Biochemist: Our target is the addiction module antidote protein, a HigA family member from Thalassobaculum, and the binder is a 93-residue three-helix minibinder. Here are both chains, each numbered from its first residue.

Target: MSLEERPAPAIPLEHLSVSAYRLSKDVHVPKSRITVILRGERAISADTALRFARYVGTSVEFWMDLQARYDLGSAVREKKGDVEGSVTPPVAGH

Starting binder: SPEERVENRAVEMMGQLLLRIRQLKKEAGVSEKTLVSRVKKFNLELDEKAKEIKKENAGKSEDEISKLISEQFKKSLDEMVKELLEERRKELQ

Predicted starting complex, target first:
């Protein structure tokens, strides 16, 4: 059933109705965790990645790939000053 | 409360993203490799637009800024979906 199955036209956003409560219940992830993940304040854990993957029908690796780039960017923004102040790179003669 | 509205908007934005990824993969047959690439691009572009919205609206409440970001999110998500569906349609021709 190869190329004869065509994608449907995009459903307008007003027809996609997902309440915050309904999403949280369907994926079994608290609203507060979803919020902090979207804001970049918390990483997507392996457990949350499993739940998202099941909900949307992707692999877990899909979510872990997205998270790996995000984790690096977040660490640079949040930890750079602290790391530079506490970790001294090797220099010639040290 | 304004804090609950902000939280609900964030959760609803995530829900819309999840449902669109499902639609693109399950109904349109867009590959995961393509989706990873385009969602990464979407996230980066949205981060930049959100920074602009926060700067342009620095005197407004978090609730109002959240609403503006949510509106931009929906617009950008719809554009990404339209582009991916068009690319997929061309692949099937």
């Amino acid at each position: 059933m190869s190329l004869e199955e065509r994608p449907a036209p995009a459903i307008p956003l007003e027809h996609l109705s997902v309440s915050a409560y309904r999403l949280s219940k369907d994926v079994h992830v608290p609203k507060s965790r979803i919020t902090v993940i979207l804001r970049g304040e918390r990483a997507i854990s392996a457990d949350t990645a499993l739940r998202f993957a099941r909900y949307v029908g992707t692999s877990v690796e899909f979510w872990m790939d997205l998270q790996a780039r995000y984790d690096l960017g977040s660490a640079v923004r949040e930890k750079k000053g602290d790391v530079e102040g506490s970790v001294t790179p090797p220099v010639a003669g040290h | 409360s304004p804090e609950e509205r902000v939280e609900n908007r964030a959760v609803e934005m995530m829900g819309q993203l999840l449902l669109r990824i499902r639609q693109l993969k399950k109904e349109a047959g867009v590959s995961e490799k393509t989706l990873v690439s385009r969602v990464k691009k979407f996230n980066l572009e949205l981060d930049e637009k959100a920074k602009e919205i926060k700067k342009e609206n620095a005197g407004k409440s978090e609730d109002e800024i959240s609403k503006l970001i949510s509106e931009q999110f929906k617009k950008s998500l719809d554009e990404m979906v339209k582009e991916l569906l068009e690319e997929r349609r061309k692949e099937l021709q």

How does the binder sit?

Structural biologist: Mostly through helix 1. Binder V11, M14 and L18 lie against a greasy surface that includes the target's L23, I34, L38, F52, Y55, V56 and W63. Helix 2 adds L35 and V36 against target F62, while binder E32 packs on T58 and F62 and hydrogen-bonds to S59. Helix 3 contributes little beyond a salt bridge from binder E62 to target R39. Remember that every structure and every outcome we discuss is a model's prediction; nothing here was measured at the bench.

Biochemist: Trial 1 is L85A, on helix 3. Does the variant retain less affinity for the target than the incumbent?

Structural biologist: No, it is predicted to hold about the same, so the incumbent stays. Binder L85 has no steady target contact, and A85 only grazes target A8. Trimming a side chain that isn't engaged probably costs little.

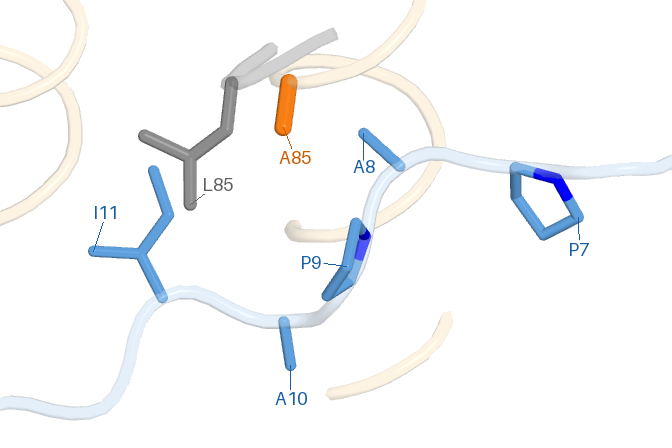
L85A in close-up, with the old side chain gray, the new one orange and target residues P7, A8, P9, A10 and I11 blue. The close-ups each come from a single predicted structure, whose polar contacts are dashed; the text counts only contacts that most of the models share.

Biochemist: Trial 2 is K74E, also on helix 3. Would you call the result a stronger or weaker binder?

Structural biologist: Neither; its predicted binding is comparable to before, and the incumbent stays. The mutation reverses a charge, but neither K74 nor E74 steadily touches the target. The one change is elsewhere: binder K25 loses its packing on target G57, without a visible penalty.

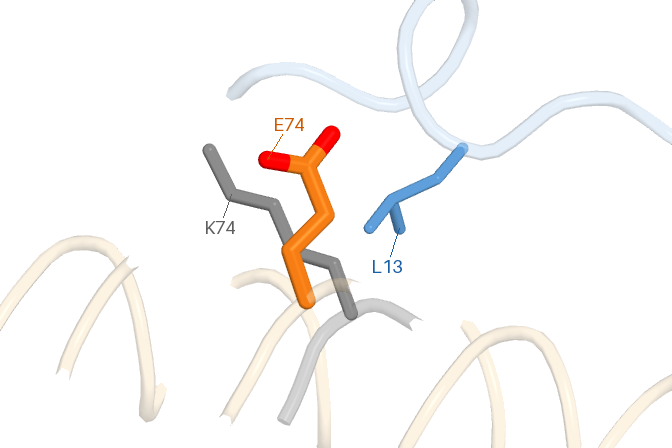
K74E in close-up, with target residue L13 drawn.

Biochemist: Trial 3 joins two mutations, N8Q/E32W, on helices 1 and 2. Could they cost the binder some of its grip?

Structural biologist: Yes, the grip is predicted to loosen, and the incumbent stays. In the incumbent, binder N8 packs on target A20 and hydrogen-bonds to K31, while binder E32 holds S59 and packs on T58 and F62. The model doesn't place Q8 or W32 reliably, so their new contacts can't be read. Nor can the pair tell us which mutation does the harm.

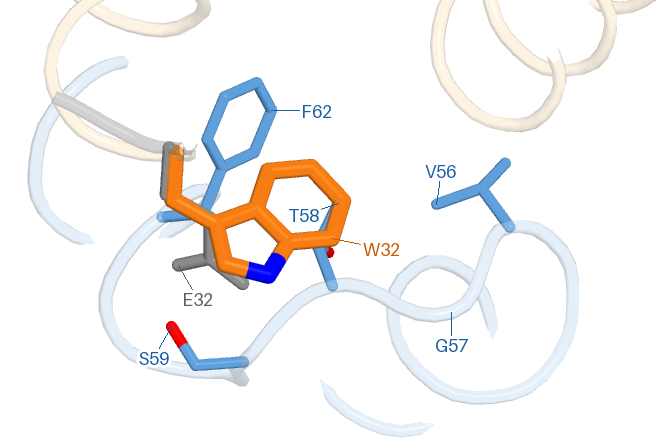
E32W from the N8Q/E32W variant, laid onto the earlier design's pose, with target residues V56, G57, T58, S59 and F62.

Biochemist: Trial 4 is K40E, on helix 2. Does it do anything to binding at all?

Structural biologist: Yes, it strengthens it by a large margin, according to the prediction. K40E is carried forward into a new incumbent. Binder K40 packs on target L66 and R69, which places two positive side chains together. E40 still packs on R69 and now forms a salt bridge with it. Replacing like charges with opposite ones is a likely reason for the gain.

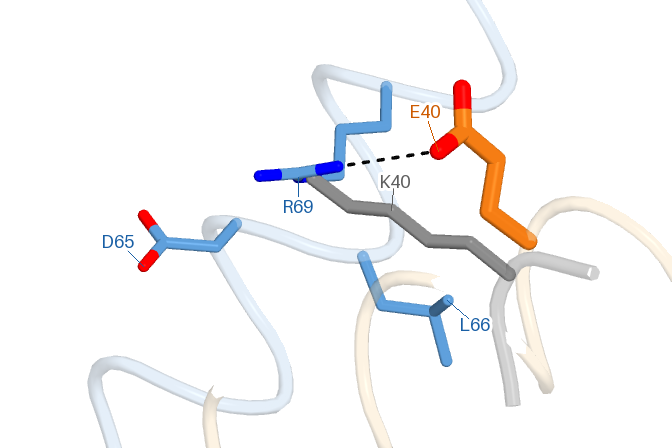
K40E in close-up, with target residues D65, L66 and R69.

Biochemist: Trial 5 is V36Y, one turn earlier on helix 2. Would the binder bind better or worse?

Structural biologist: Worse, apparently, in the model's ranking, so V36 stays. Binder V36 packs on target F62, D65 and R69. Y36 keeps F62 and D65, swaps R69 for L66, and even gains a hydrogen bond to the backbone of D65. Over on helix 1, however, binder E12 loses its packing on S19 and A20, and M13 loses L38. The bulkier tyrosine may be disturbing the fit there, though that is an inference.

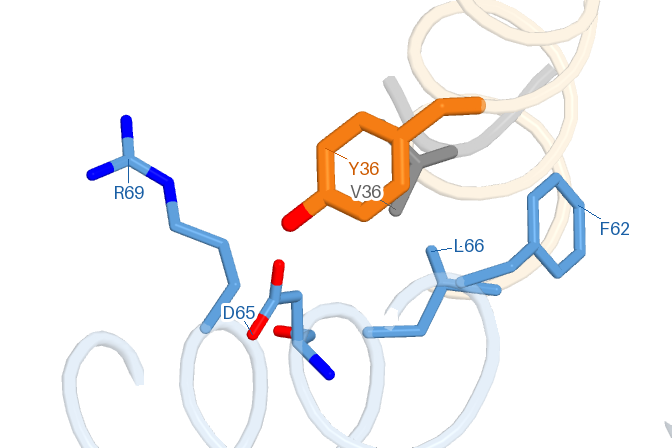
V36Y in close-up, with target residues F62, D65, L66 and R69.

Biochemist: Trial 6 is E12H/G15M, both on helix 1. Does this variant retain less affinity than the incumbent?

Structural biologist: Yes, it is predicted to retain less, and neither mutation is kept. Binder E12 packs on target S19 and A20; H12 has no steady contact. G15 only brushes V18 and L23, whereas M15 packs on L23. Binder E7 also loses K31 and its hydrogen bond to the backbone of S32. The added methionine contact doesn't make up for the losses, but the two mutations can't be separated.

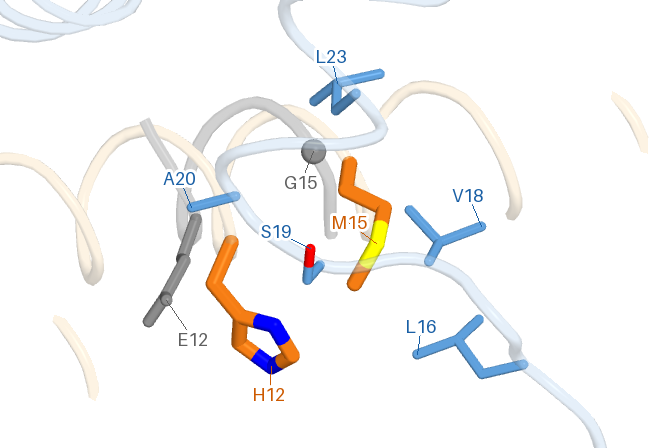
E12H/G15M in close-up, with target residues L16, V18, S19, A20 and L23.

Biochemist: Trial 7 returns to helix 2 with E32K. Stronger or weaker?

Structural biologist: Weaker, and by a large predicted margin; E32 stays. Binder E32 hydrogen-bonds to both the side chain and the backbone of target S59, besides packing on T58 and F62. K32 has no reliable placement, so we can't see what replaces those contacts. The likely problem is losing the acidic group that makes the hydrogen bonds.

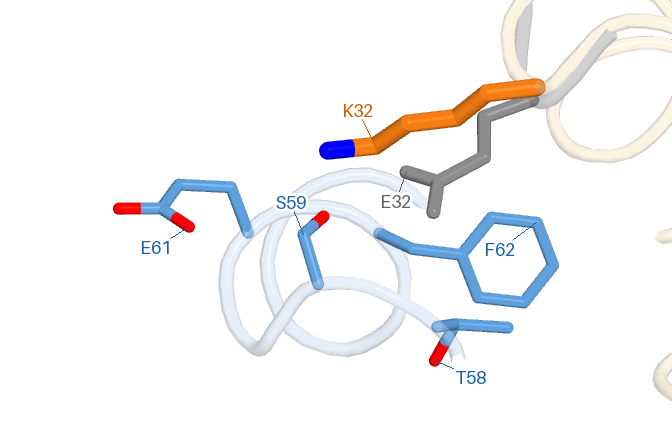
E32K, laid onto the earlier design's pose, with target residues T58, S59, E61 and F62.

Biochemist: Trial 8 puts alanine at the same place, E32A. Could that cost the binder some of its grip?

Structural biologist: Yes, the grip is again expected to loosen greatly, and the incumbent stands. A32 isn't confidently positioned either. Alanine brings no positive charge, so lysine's charge can't be the whole story. Its short side chain cannot hydrogen-bond to S59, which fits the idea that this position needs its acid.

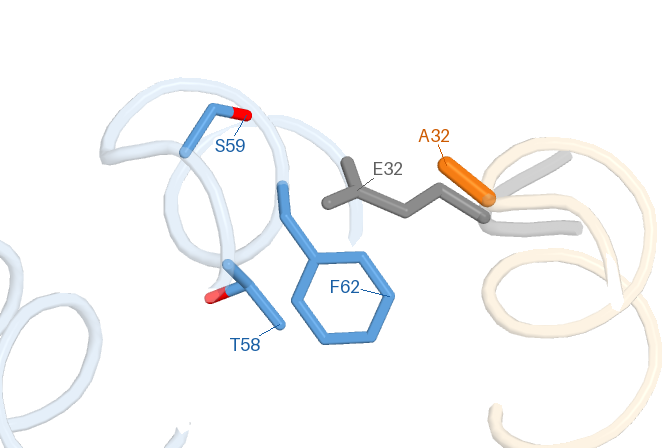
E32A in close-up, with target residues T58, S59 and F62.

Biochemist: Trial 9 is E40A, acting on the glutamate brought in by K40E. Does it do anything to binding?

Structural biologist: Yes, it strengthens it, in the model's view. A40 is carried forward in place of E40. That is surprising from the local contacts: A40 still packs on target R69 but gives up the salt bridge. Elsewhere, binder L44 gains packing on G73 and S74, and E12 gains a hydrogen bond to the backbone of A20. Those gains may help, but the contacts don't settle why alanine outranks glutamate. Both outrank lysine, so what they share is the absence of a positive charge beside R69.

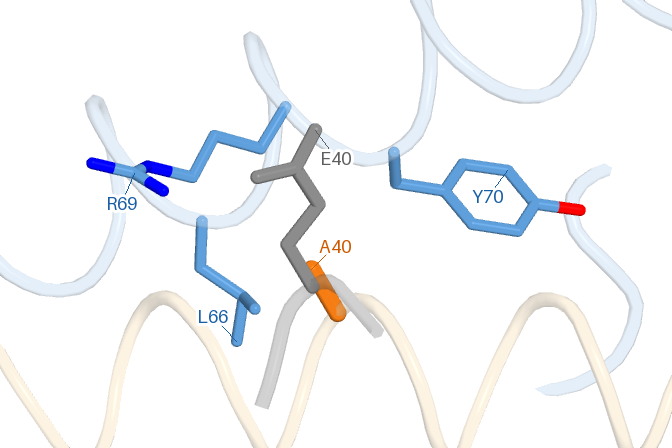
E40A in close-up, with target residues L66, R69 and Y70.

Biochemist: Trial 10 is Q16G, on helix 1. Better or worse?

Structural biologist: Neither; predicted binding should be similar, and Q16 stays. Both Q16 and G16 merely brush target L16, so little is lost at the site itself. Binder F73 picks up packing on L38, with no evident benefit.

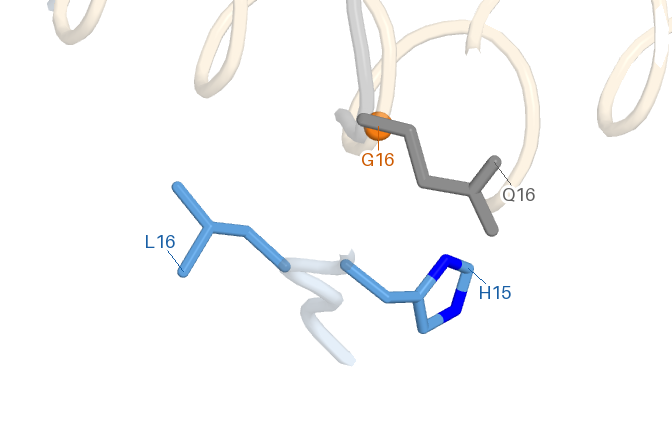
Q16G in close-up, with target residues H15 and L16.

Biochemist: Trial 11 pairs R20L with E27K, both on helix 1. Does this variant retain less affinity than the incumbent?

Structural biologist: No, it is predicted to hold more, and both mutations are carried forward. Binder R20 only skims target L13 and E14, while L20 packs on L13 and L16. E27 lightly touches P9 and I11; K27 has no steady contact. Binder Q16 also gains hydrogen bonds to the backbones of L13 and L16, and M14 reaches I37. Leucine against leucines is a plausible source of the gain, but E27K was never tried alone, so the credit stays with the pair.

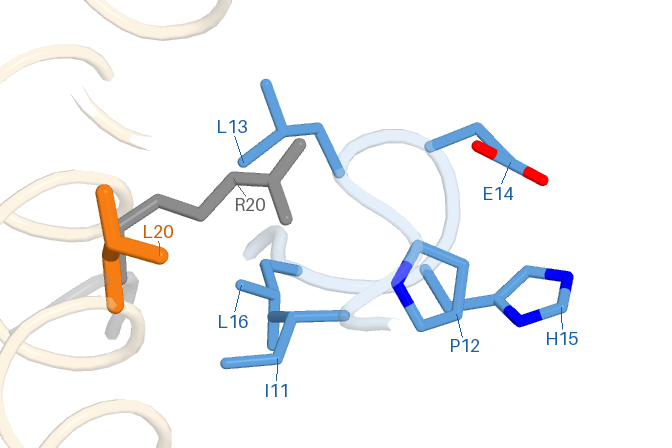
R20L from the R20L/E27K variant, with target residues I11, P12, L13, E14, H15 and L16.

Biochemist: Trial 12 is A10T, near the start of helix 1. Stronger or weaker?

Structural biologist: Neither; it is modelled as comparable to before, and A10 stays. Alanine and threonine both pack on target T35. Small contacts appear elsewhere, I21 on W63 and F73 on L38, but they don't shift the ranking.

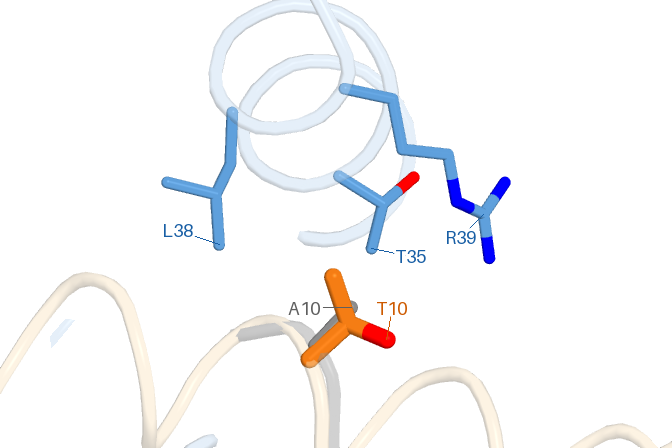
A10T in close-up, with target residues T35, L38 and R39.

Biochemist: Trial 13 is L18I, in the middle of helix 1. Could it cost the binder some grip?

Structural biologist: Yes, the grip is predicted to loosen, so L18 stays. Binder L18 packs on target L23, F52, Y55, V56 and W63. I18 keeps the last three but loses L23 and F52. Isoleucine is just as greasy, so the difference probably lies in its shape.

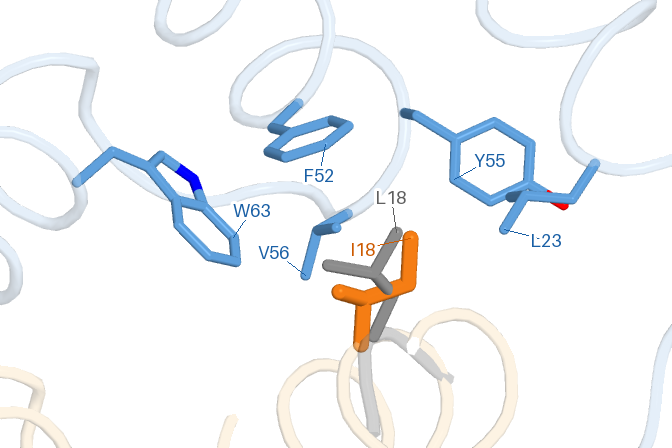
L18I in close-up, with target residues L23, F52, Y55, V56 and W63.

Biochemist: Trial 14 is I21K, one turn further along. Does it do anything to binding?

Structural biologist: Yes, it weakens it severely, by the model's estimate, and I21 stays. Binder I21 packs on target V56 and F62. K21 has no dependable placement, but a charged side chain is likely a poor match for that greasy patch.

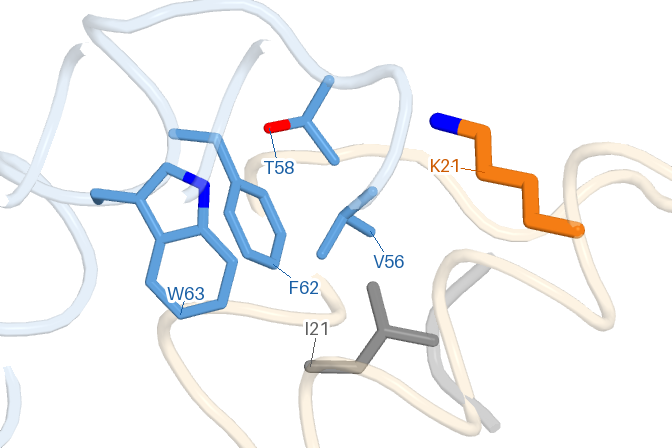
I21K, laid onto the earlier design's pose, with target residues V56, T58, F62 and W63.

Biochemist: Trial 15 is L18F/L24Y, both on helix 1. Better or worse?

Structural biologist: Worse, apparently, on the computed ranking, and neither mutation is kept. F18 still packs on all five of L18's target partners. Y24, however, loses the packing that L24 has on target I11, and binder L19 and L20 lose contacts with Y55 and L13. The losses fit the result, but they don't show which mutation is responsible.

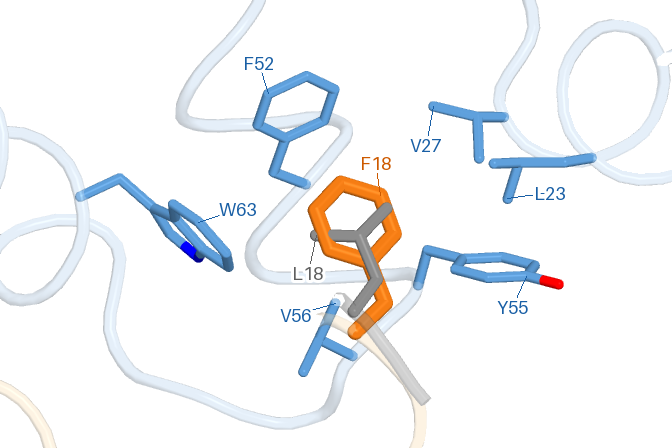
L18F from the L18F/L24Y variant, with target residues L23, V27, F52, Y55, V56 and W63.

Biochemist: Trial 16 is L92W, at the far end of helix 3. Does it retain less affinity than the incumbent?

Structural biologist: No, it is predicted to retain the same, and L92 stays. Leucine just grazes target R6, and W92 has no steady contact, so a larger aromatic gains nothing visible here.

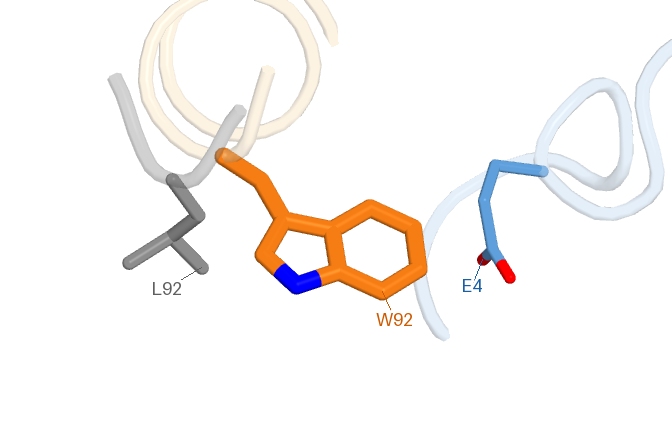
L92W in close-up, with target residue E4.

Biochemist: Which design comes out on top?

Structural biologist: The incumbent from trial 11. It differs from the start by R20L, E27K and K40A, and is predicted to bind far better than the start.

Final binder: SPEERVENRAVEMMGQLLLLIRQLKKKAGVSEKTLVSRVAKFNLELDEKAKEIKKENAGKSEDEISKLISEQFKKSLDEMVKELLEERRKELQ

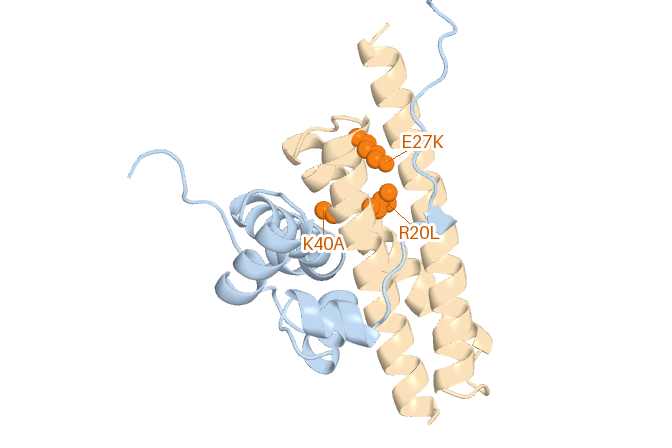
The whole final complex, with the target pale blue, the binder pale orange and the side chains that differ from the start as orange spheres.

Biochemist: So what does this target want from a binder?

Structural biologist: The predictions favor a greasy helix 1. V11, M14, L18 and I21 cover the target's hydrophobic surface, and I21 should not become lysine. At 18, leucine outranks isoleucine; phenylalanine was tried only alongside L24Y, so its own effect is open. Leucine at 20 suits target L13 and L16, with the caution that it arrived with E27K.

Biochemist: And helix 2?

Structural biologist: Keep the acid at 32, facing S59: lysine and alanine both rank far worse, and tryptophan fared badly alongside N8Q. Keep valine rather than tyrosine at 36, against F62. At 40, avoid a positive charge near R69; alanine ranks best of the three residues tried.

Biochemist: Where is there freedom?

Structural biologist: Positions 74, 85 and 92 on helix 3 tolerate the changes tried, as does position 10 with a small residue. Q16G was neutral too, but before Q16 gained its hydrogen bonds, so I'd expect less freedom there now. E12 and G15 are best left alone until H12 and M15 are tested separately.